Target, a STAS domain-containing protein from Nocardioides: MALVPFVCTYDEGMRTLTLSGDLDEVGAGRLRQQLAAAMVDRSGSLVLDLSAVGSLPSSAVGVIAAARADMRAHFNSLDLVATPGTVASAVLPRYGMSVHAADTRAADHA

Starting nanobody: EVQLVESGGGLVQPGGSLRLSCAASGRTFNIVNVGWYRQAPGKGRELVAGINLEIGRIGYADSVKGRFTISRDNAKNTLYLQMNSLRPEDTAVYYCAFDRKFYRGRIRGFRLYWGQGTLVTVSS

In silico complex, binder last:
Amino acid sequence: MALVPFVCTYDEGMRTLTLSGDLDEVGAGRLRQQLAAAMVDRSGSLVLDLSAVGSLPSSAVGVIAAARADMRAHFNSLDLVATPGTVASAVLPRYGMSVHAADTRAADHA
Amino acid sequence: EVQLVESGGGLVQPGGSLRLSCAASGRTFNIVNVGWYRQAPGKGRELVAGINLEIGRIGYADSVKGRFTISRDNAKNTLYLQMNSLRPEDTAVYYCAFDRKFYRGRIRGFRLYWGQGTLVTVSS
């Protein structure tokens, strides 16, 4: 039962938060802070990629749900991405939050 | 890239009207949200009106409901804001924003593009 450290990486150019490792209560708090920072002016959509997350406790689901509701209230999207067969792909839909499979289409350059 | 150019701002008396335009050019595909924002001196930028293009929902800030109308001409990639019954508190720089979804390999993302802004002054 060795925990994989939780890592949250934000790519400002893509507006993508990529999560990996095992979330716990501290990790849920860090996620909340990262989402708040990305949403500071309440403009623009975000991607949350959870494909590398090993555990997803209800506190972290609550953080994601709150951020999603706030984004939608300001006419922005919080797109949840998870590879089929992962923890996030199994957990998030049970809370009414759809996830998108990882996209393998050809690159679209900005 | 996406380039956005606003026009239509100016000086108008209270009760007057203005129509703002935002012409988009460049890579204008996969646009998921469009909107108008404003920033008054010494204040933060706030959403005025927006369209979620994926579901067709339109929303307005409470302060402009019934006075402002957002619309777009998809064929011309142009976003409009019709502003009626203008008040001094509507004085601000108005910005349009286009939110584009894109992919870089397996990673999907969003990029928010802004215009340079157009000044609206409502004063007698």
């Amino acid at each position: 039962m060795a925990l994989v450290p939780f890592v949250c990486t934000y790519d400002e150019g893509m507006r993508t938060l990529t999560l990996s490792g095992d979330l716990d209560e501290v990790g849920a708090g860090r996620l909340r802070q990262q989402l708040a920072a990305a949403m500071v002016d309440r403009s623009g959509s975000l991607v949350l990629d959870l494909s590398a997350v090993g555990s997803l406790p209800s506190s972290a689901v609550g953080v994601i749900a709150a951020a999603r509701a706030d984004m939608r209230a300001h006419f922005n999207s919080l797109d949840l991405v998870a590879t089929p067969g992962t923890v996030a792909s199994a957990v998030l839909p049970r809370y009414g939050m759809s996830v998108h499979a990882a996209d393998t289409r050809a690159a679209d350059h900005a | 890239e996406v380039q956005l150019v606003e026009s239509g701002g100016g000086l108008v008396q209270p009760g007057g009207s203005l129509r703002l335009s935002c012409a988009a050019s460049g890579r204008t595909f996969n646009i998921v949200n469009v909107g108008w924002y404003r920033q008054a001196p010494g204040k933060g930028r706030e959403l005025v009106a927006g369209i979620n293009l994926e579901i067709g929902r339109i929303g307005y800030a409470d302060s402009v409901k019934g006075r402002f109308t957002i619309s777009r001409d998809n064929a011309k990639n142009t976003l409009y804001l019709q502003m009626n019954s203008l008040r001094p508190e509507d004085t601000a720089v108005y910005y349009c924003a286009f939110d584009r979804k894109f992919y870089r390999g397996r990673i999907r993302g969003f990029r928010l593009y802004w215009g340079q802004g157009t000044l609206v002054t409502v004063s007698s």

The site spans target strands bearing Asp11, Val47 and Asp79, helical residues including Met14 and His74, loops around Ser45 and Phe75, and the C-terminal tail. Numbering is sequential along each chain, with no antibody scheme. Every structure and binding outcome here is computed, not measured. Each trial edits the template, meaning the best nanobody so far.

Trial 1. Would the D99Y, Y103R variant, with both edits in CDR3, bind better or worse than the template?

Prediction: Far worse. Binder Asp99 hydrogen-bonds to target Ser45, including its backbone, while binder Tyr103 rests on target Asp103 and Arg105 and pairs backbones with target Asp108. The variant yields no reliable complex, and either edit could be responsible.

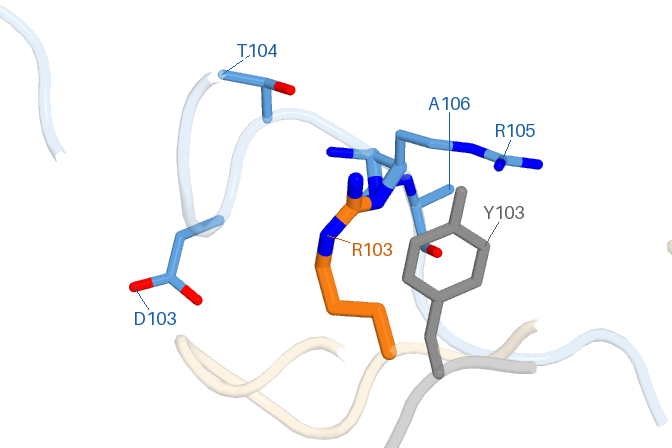
Y103R near target Asp103 and Arg105, with the old side chain gray, the new one orange and target residues blue. The close-ups each come from a single predicted structure, whose polar contacts are dashed; some don't hold up in repeat predictions, and the text doesn't count them.

Trial 2. Do R27Q in CDR1 and Y103L in CDR3 weaken binding?

Prediction: No, binding is about the same, and the template stays. Binder position 27 loses its hydrogen bond to the target His109 backbone. Binder Leu103 only grazes target Asp108, which also loses its salt bridge with binder Arg100. These tail contacts appear dispensable here.

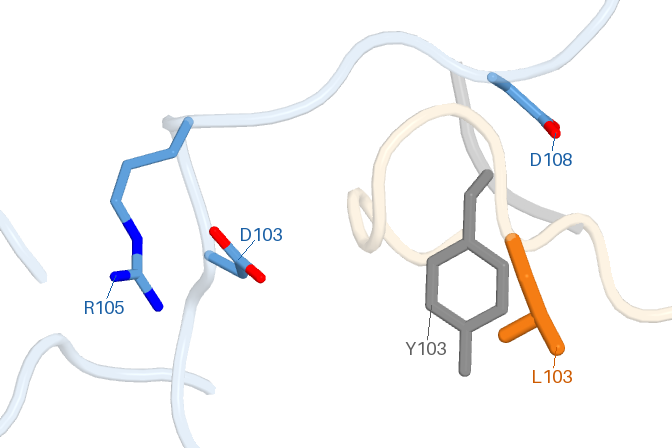
Y103L beside target Asp103, Arg105 and Asp108.

Trial 3. Which binds more tightly, the template or its CDR3 variant I107R?

Prediction: The variant, which becomes the template. Binder Ile107 merely brushes target Met14 and Thr16, whereas arginine lies against Met14 and forms a salt bridge with target Asp11. A long side chain with a positive tip seems to suit this spot, although binder Lys101 loses its bridge to target Asp79.

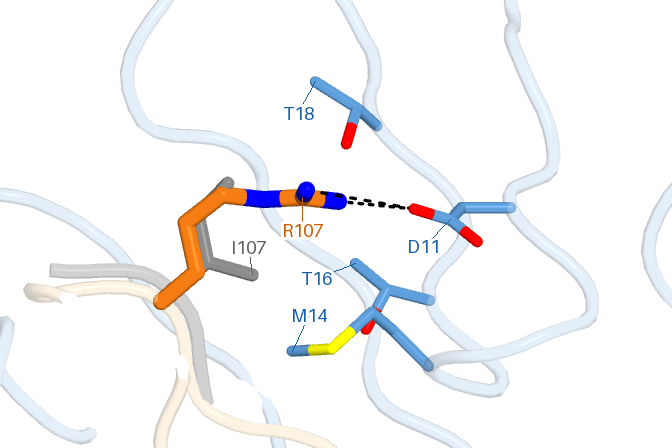
I107R among target Asp11, Met14 and Thr16.

Trial 4. Would D99Y alone improve or impair binding?

Prediction: It impairs binding greatly. No dependable pose remains once tyrosine replaces the binder carboxylate that bonds to target Ser45. This edit alone could therefore account for trial 1.

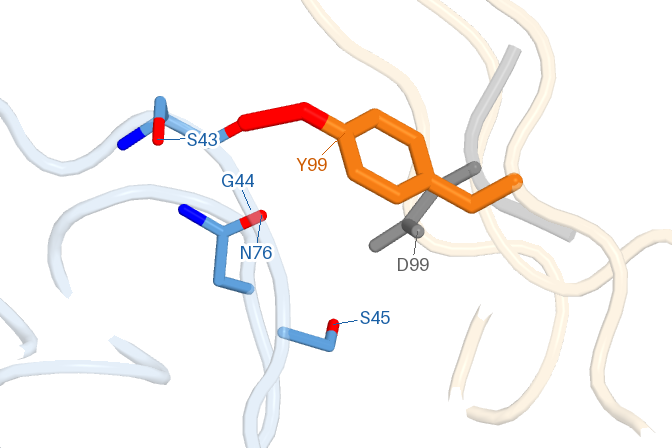
D99Y near target Gly44, Ser45 and Asn76.

Trial 5. Do the CDR3 edits D99H and L112V make a weaker binder?

Prediction: Yes, much weaker. The template's Asp99 bonds to target Ser45 and its Leu112 covers target Ser43 and Gly44, but the variant cannot be docked convincingly. Trial 4 makes losing aspartate the likelier cause, though valine's share is unknown.

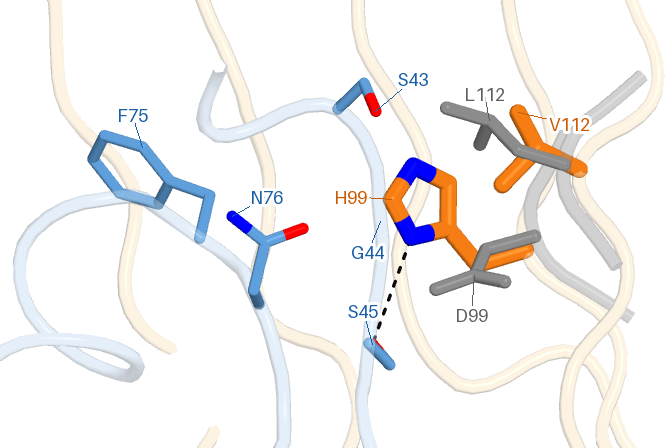
D99H and L112V by target Ser43, Gly44 and Ser45.

Trial 6. Which holds the target more tightly, the D99G variant or the template?

Prediction: The template, by far. Glycine has no side chain to bond with target Ser45, and the model finds no trustworthy pose. Since small and large replacements fare alike, the missing carboxylate is a better explanation than crowding.

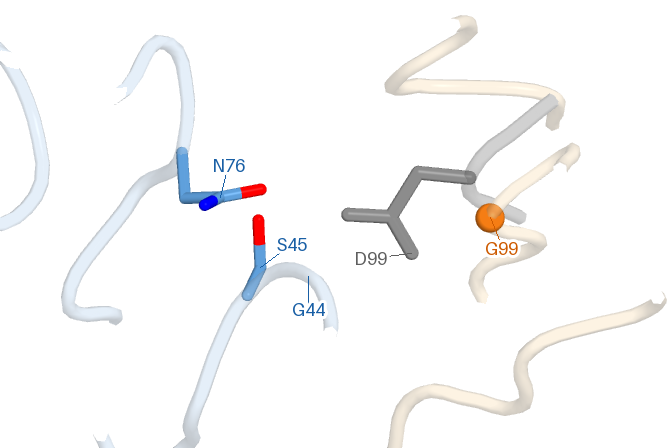
D99G near target Gly44, Ser45 and Asn76.

Trial 7. Would F110Q in CDR3 bind better or worse than the template?

Prediction: Far worse. Binder Phe110 pairs backbones with target Met14 and sits against target Ser45, Leu46, Val47 and Asp79. With glutamine, no binding mode is well defined. A polar, flexible side chain probably cannot replace the ring on this partly hydrophobic patch.

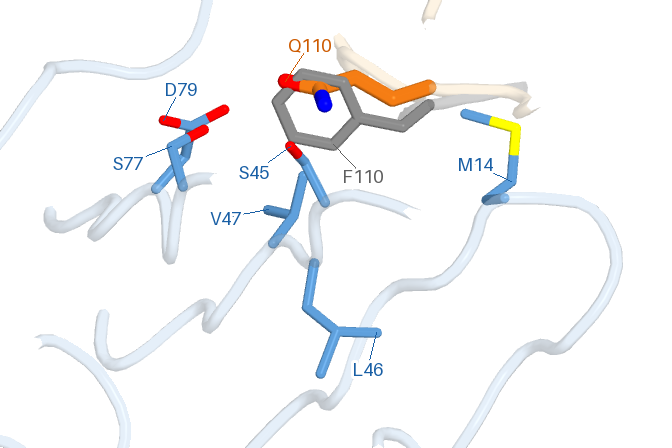
F110Q among target Met14, Leu46, Val47 and Asp79.

Trial 8. Do V32Y in CDR1 and R107Y in CDR3 weaken binding?

Prediction: Yes, severely. In the template, Val32 skims target Ser45, and Arg107 engages target Asp11 and Met14. The variant has no credible placement. Lost charge at 107 or added bulk at 32 could be the cause.

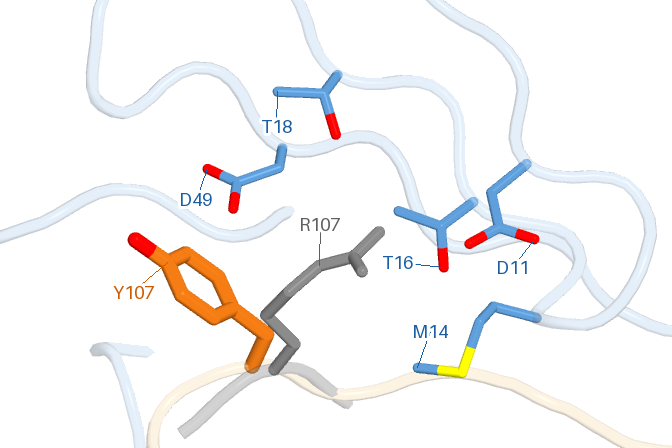
R107Y near target Asp11, Met14 and Thr16.

Trial 9. Compare the template with a variant carrying R57L in CDR2 and R106G in CDR3: which binds more tightly?

Prediction: The variant, so both edits are kept. Binder position 57 grazes target Phe75 before and after, while position 106 gives up faint contact with target Ala102 and Asp103. Binder Arg27 loses a salt bridge to target Asp108, and binder Arg108 nears the like-charged target Arg105. These contacts do not explain the gain.

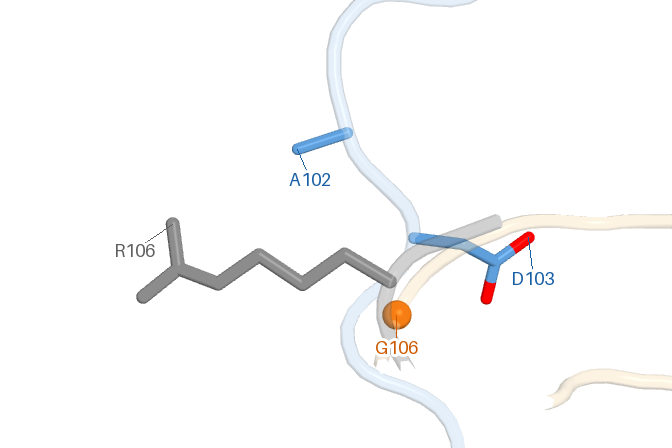
R106G beside target Ala102 and Asp103.

Trial 10. Would F102T in CDR3 raise or lower affinity?

Prediction: It lowers affinity. Binder Phe102 nestles against target Met14, His109 and Ala110, whereas threonine scarcely reaches Met14. The smaller side chain presumably buries less nonpolar surface.

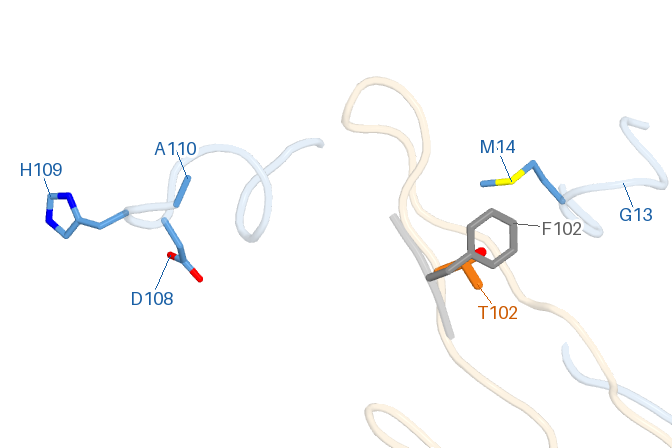
F102T near target Met14, His109 and Ala110.

Trial 11. Do the CDR3 edits Y103Q and R107T make a weaker binder?

Prediction: Yes, much weaker. Binder Gln103 keeps backbone pairing with target Asp108 but loses tyrosine's packing and hydrogen bond with target Arg105. Binder Thr107 lies on target Met14, replacing an arginine that only brushes Asp11 and Met14 in this template's model. Binder Arg108 also leaves target Asp79. Neither edit is isolated, and given trial 2's tolerance at 103, the size of the drop is unexplained.

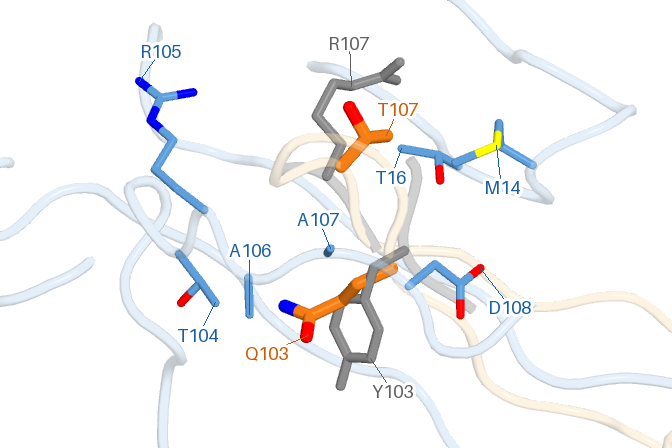
Y103Q and R107T with target Met14, Arg105 and Asp108.

Trial 12. Which binds more tightly, the F110H variant or the template?

Prediction: The template, by a wide margin. Histidine keeps the backbone bond to target Met14 and contact with Ser45, and hydrogen-bonds to target Asp79, but no longer covers target Leu46 and Val47. Binder Tyr103 also parts from target Arg105. Together with F110Q, this suggests that polar contacts cannot replace phenylalanine's hydrophobic packing.

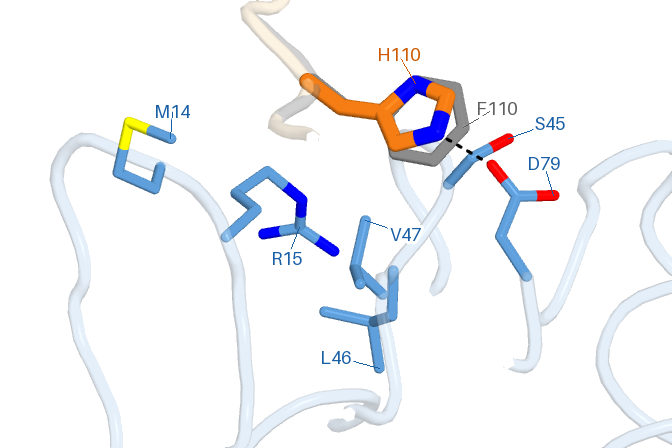
F110H among target Leu46, Val47 and Asp79.

Trial 13. Would L112K bind better or worse than the template?

Prediction: Better, and it is carried forward. Lysine gives up leucine's contact with target Ser43, stays against target Gly44 and adds a hydrogen bond to target Asn76. Binder Asn33 also settles onto target Phe75, and binder Arg108 moves away from target Arg105. A long hydrogen-bond donor plausibly suits these polar loops.

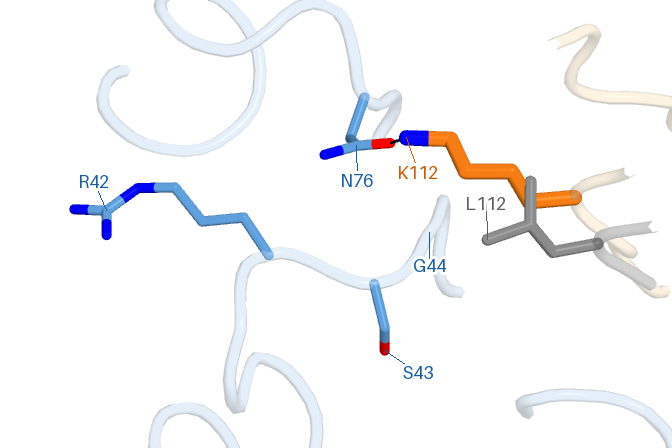
L112K near target Ser43, Gly44 and Asn76.

Trial 14. Do I55R in CDR2 and K101R in CDR3 weaken binding?

Prediction: No, they strengthen it, and both join the template. Binder Arg55 lies against target Arg72 despite their like charges, where isoleucine made only glancing contact. Binder Arg101 retains the salt bridge to target Asp79 that lysine makes in the preceding template. Binder Glu54 is no longer near Asp79, perhaps easing repulsion, while binder Leu47 leaves target Phe75. Neither edit can be credited alone.

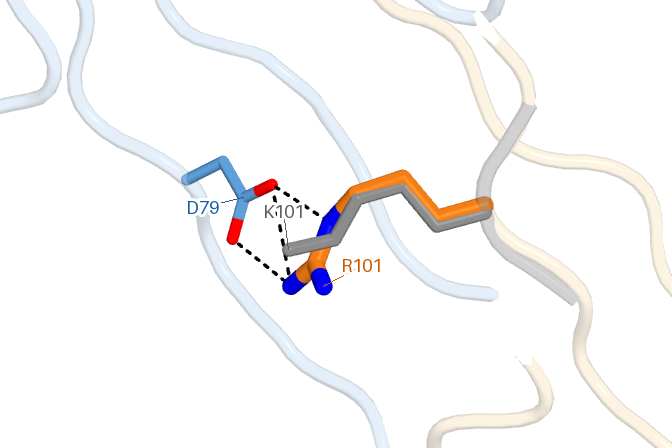
K101R beside target Asp79.

Trial 15. Compare the template with a variant carrying F29Y in CDR1 and R101S: which binds more tightly?

Prediction: The template does. Binder position 29 skims target Asp108 with either ring, but Ser101 loses the bridge to target Asp79. Binder Arg107 also releases target Asp11 and Met14, and binder Arg108 leaves target Val47, while new contacts form at target His74 and Phe75. Losing the charge at 101 is a plausible cause, though it is not tested alone.

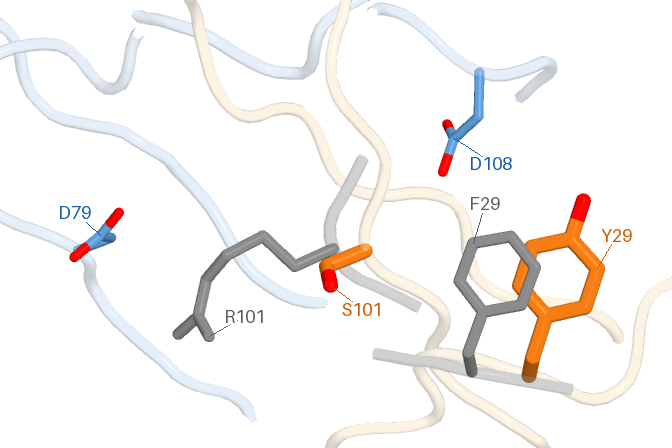
F29Y and R101S with target Asp108 and Asp79.

Trial 16. Would R27K bind better or worse than the template?

Prediction: Neither; it is about the same and is not kept. Lysine hydrogen-bonds to the target His109 backbone, where arginine only grazed target Asp108 and Ala110. As in trial 2, this tail contact seems to matter little.

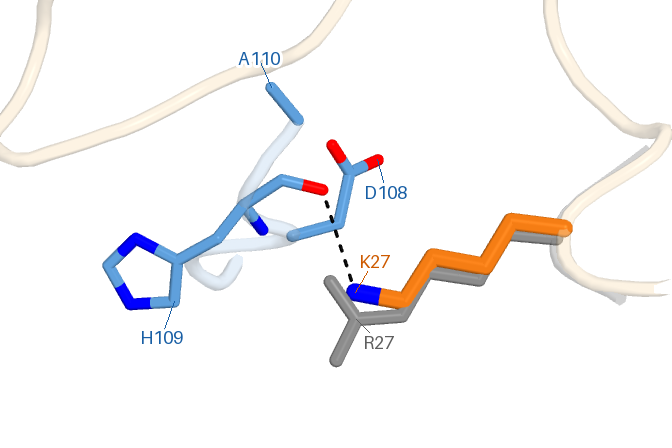
R27K near target Asp108, His109 and Ala110.

The best design carries I55R, R57L, K101R, R106G, I107R and L112K. It has a confidently modelled interface and is predicted to bind far better than the starting nanobody.

Final sequence: EVQLVESGGGLVQPGGSLRLSCAASGRTFNIVNVGWYRQAPGKGRELVAGINLERGLIGYADSVKGRFTISRDNAKNTLYLQMNSLRPEDTAVYYCAFDRRFYRGGRRGFRKYWGQGTLVTVSS

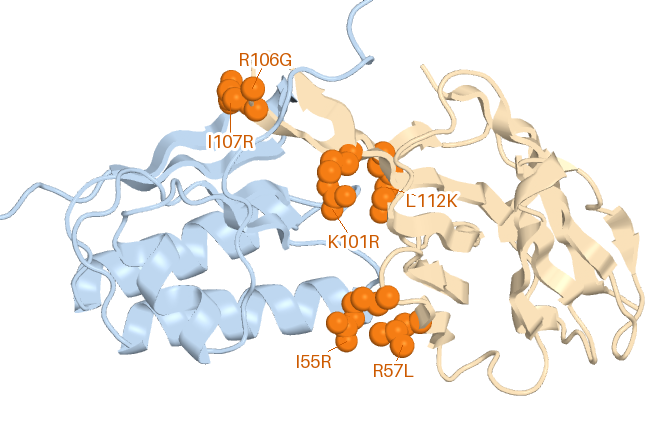
The final complex, with the target pale blue, the binder pale orange and side chains that differ from the start as orange spheres.

The predictions favor a binder anchored through CDR3, with aspartate at 99 to hydrogen-bond target Ser45, phenylalanine at 110 to cover target Leu46 and Val47, and a large nonpolar side chain at 102 against target Met14. Around these they favor long, positive side chains: arginine at 107 for target Asp11, lysine at 112 for target Asn76, and probably a basic residue at 101 for target Asp79. Binder Arg108, never edited, also forms salt bridges with target Asp79 and Asp103 in the final model. The edits at binder positions 55, 57, 101 and 106 are supported only in pairs, and position 27 appears tolerant. The predictions argue against replacing the binder's Asp99, making position 110 polar or shrinking position 102, and they advise caution about removing positive charge at 101 or 107.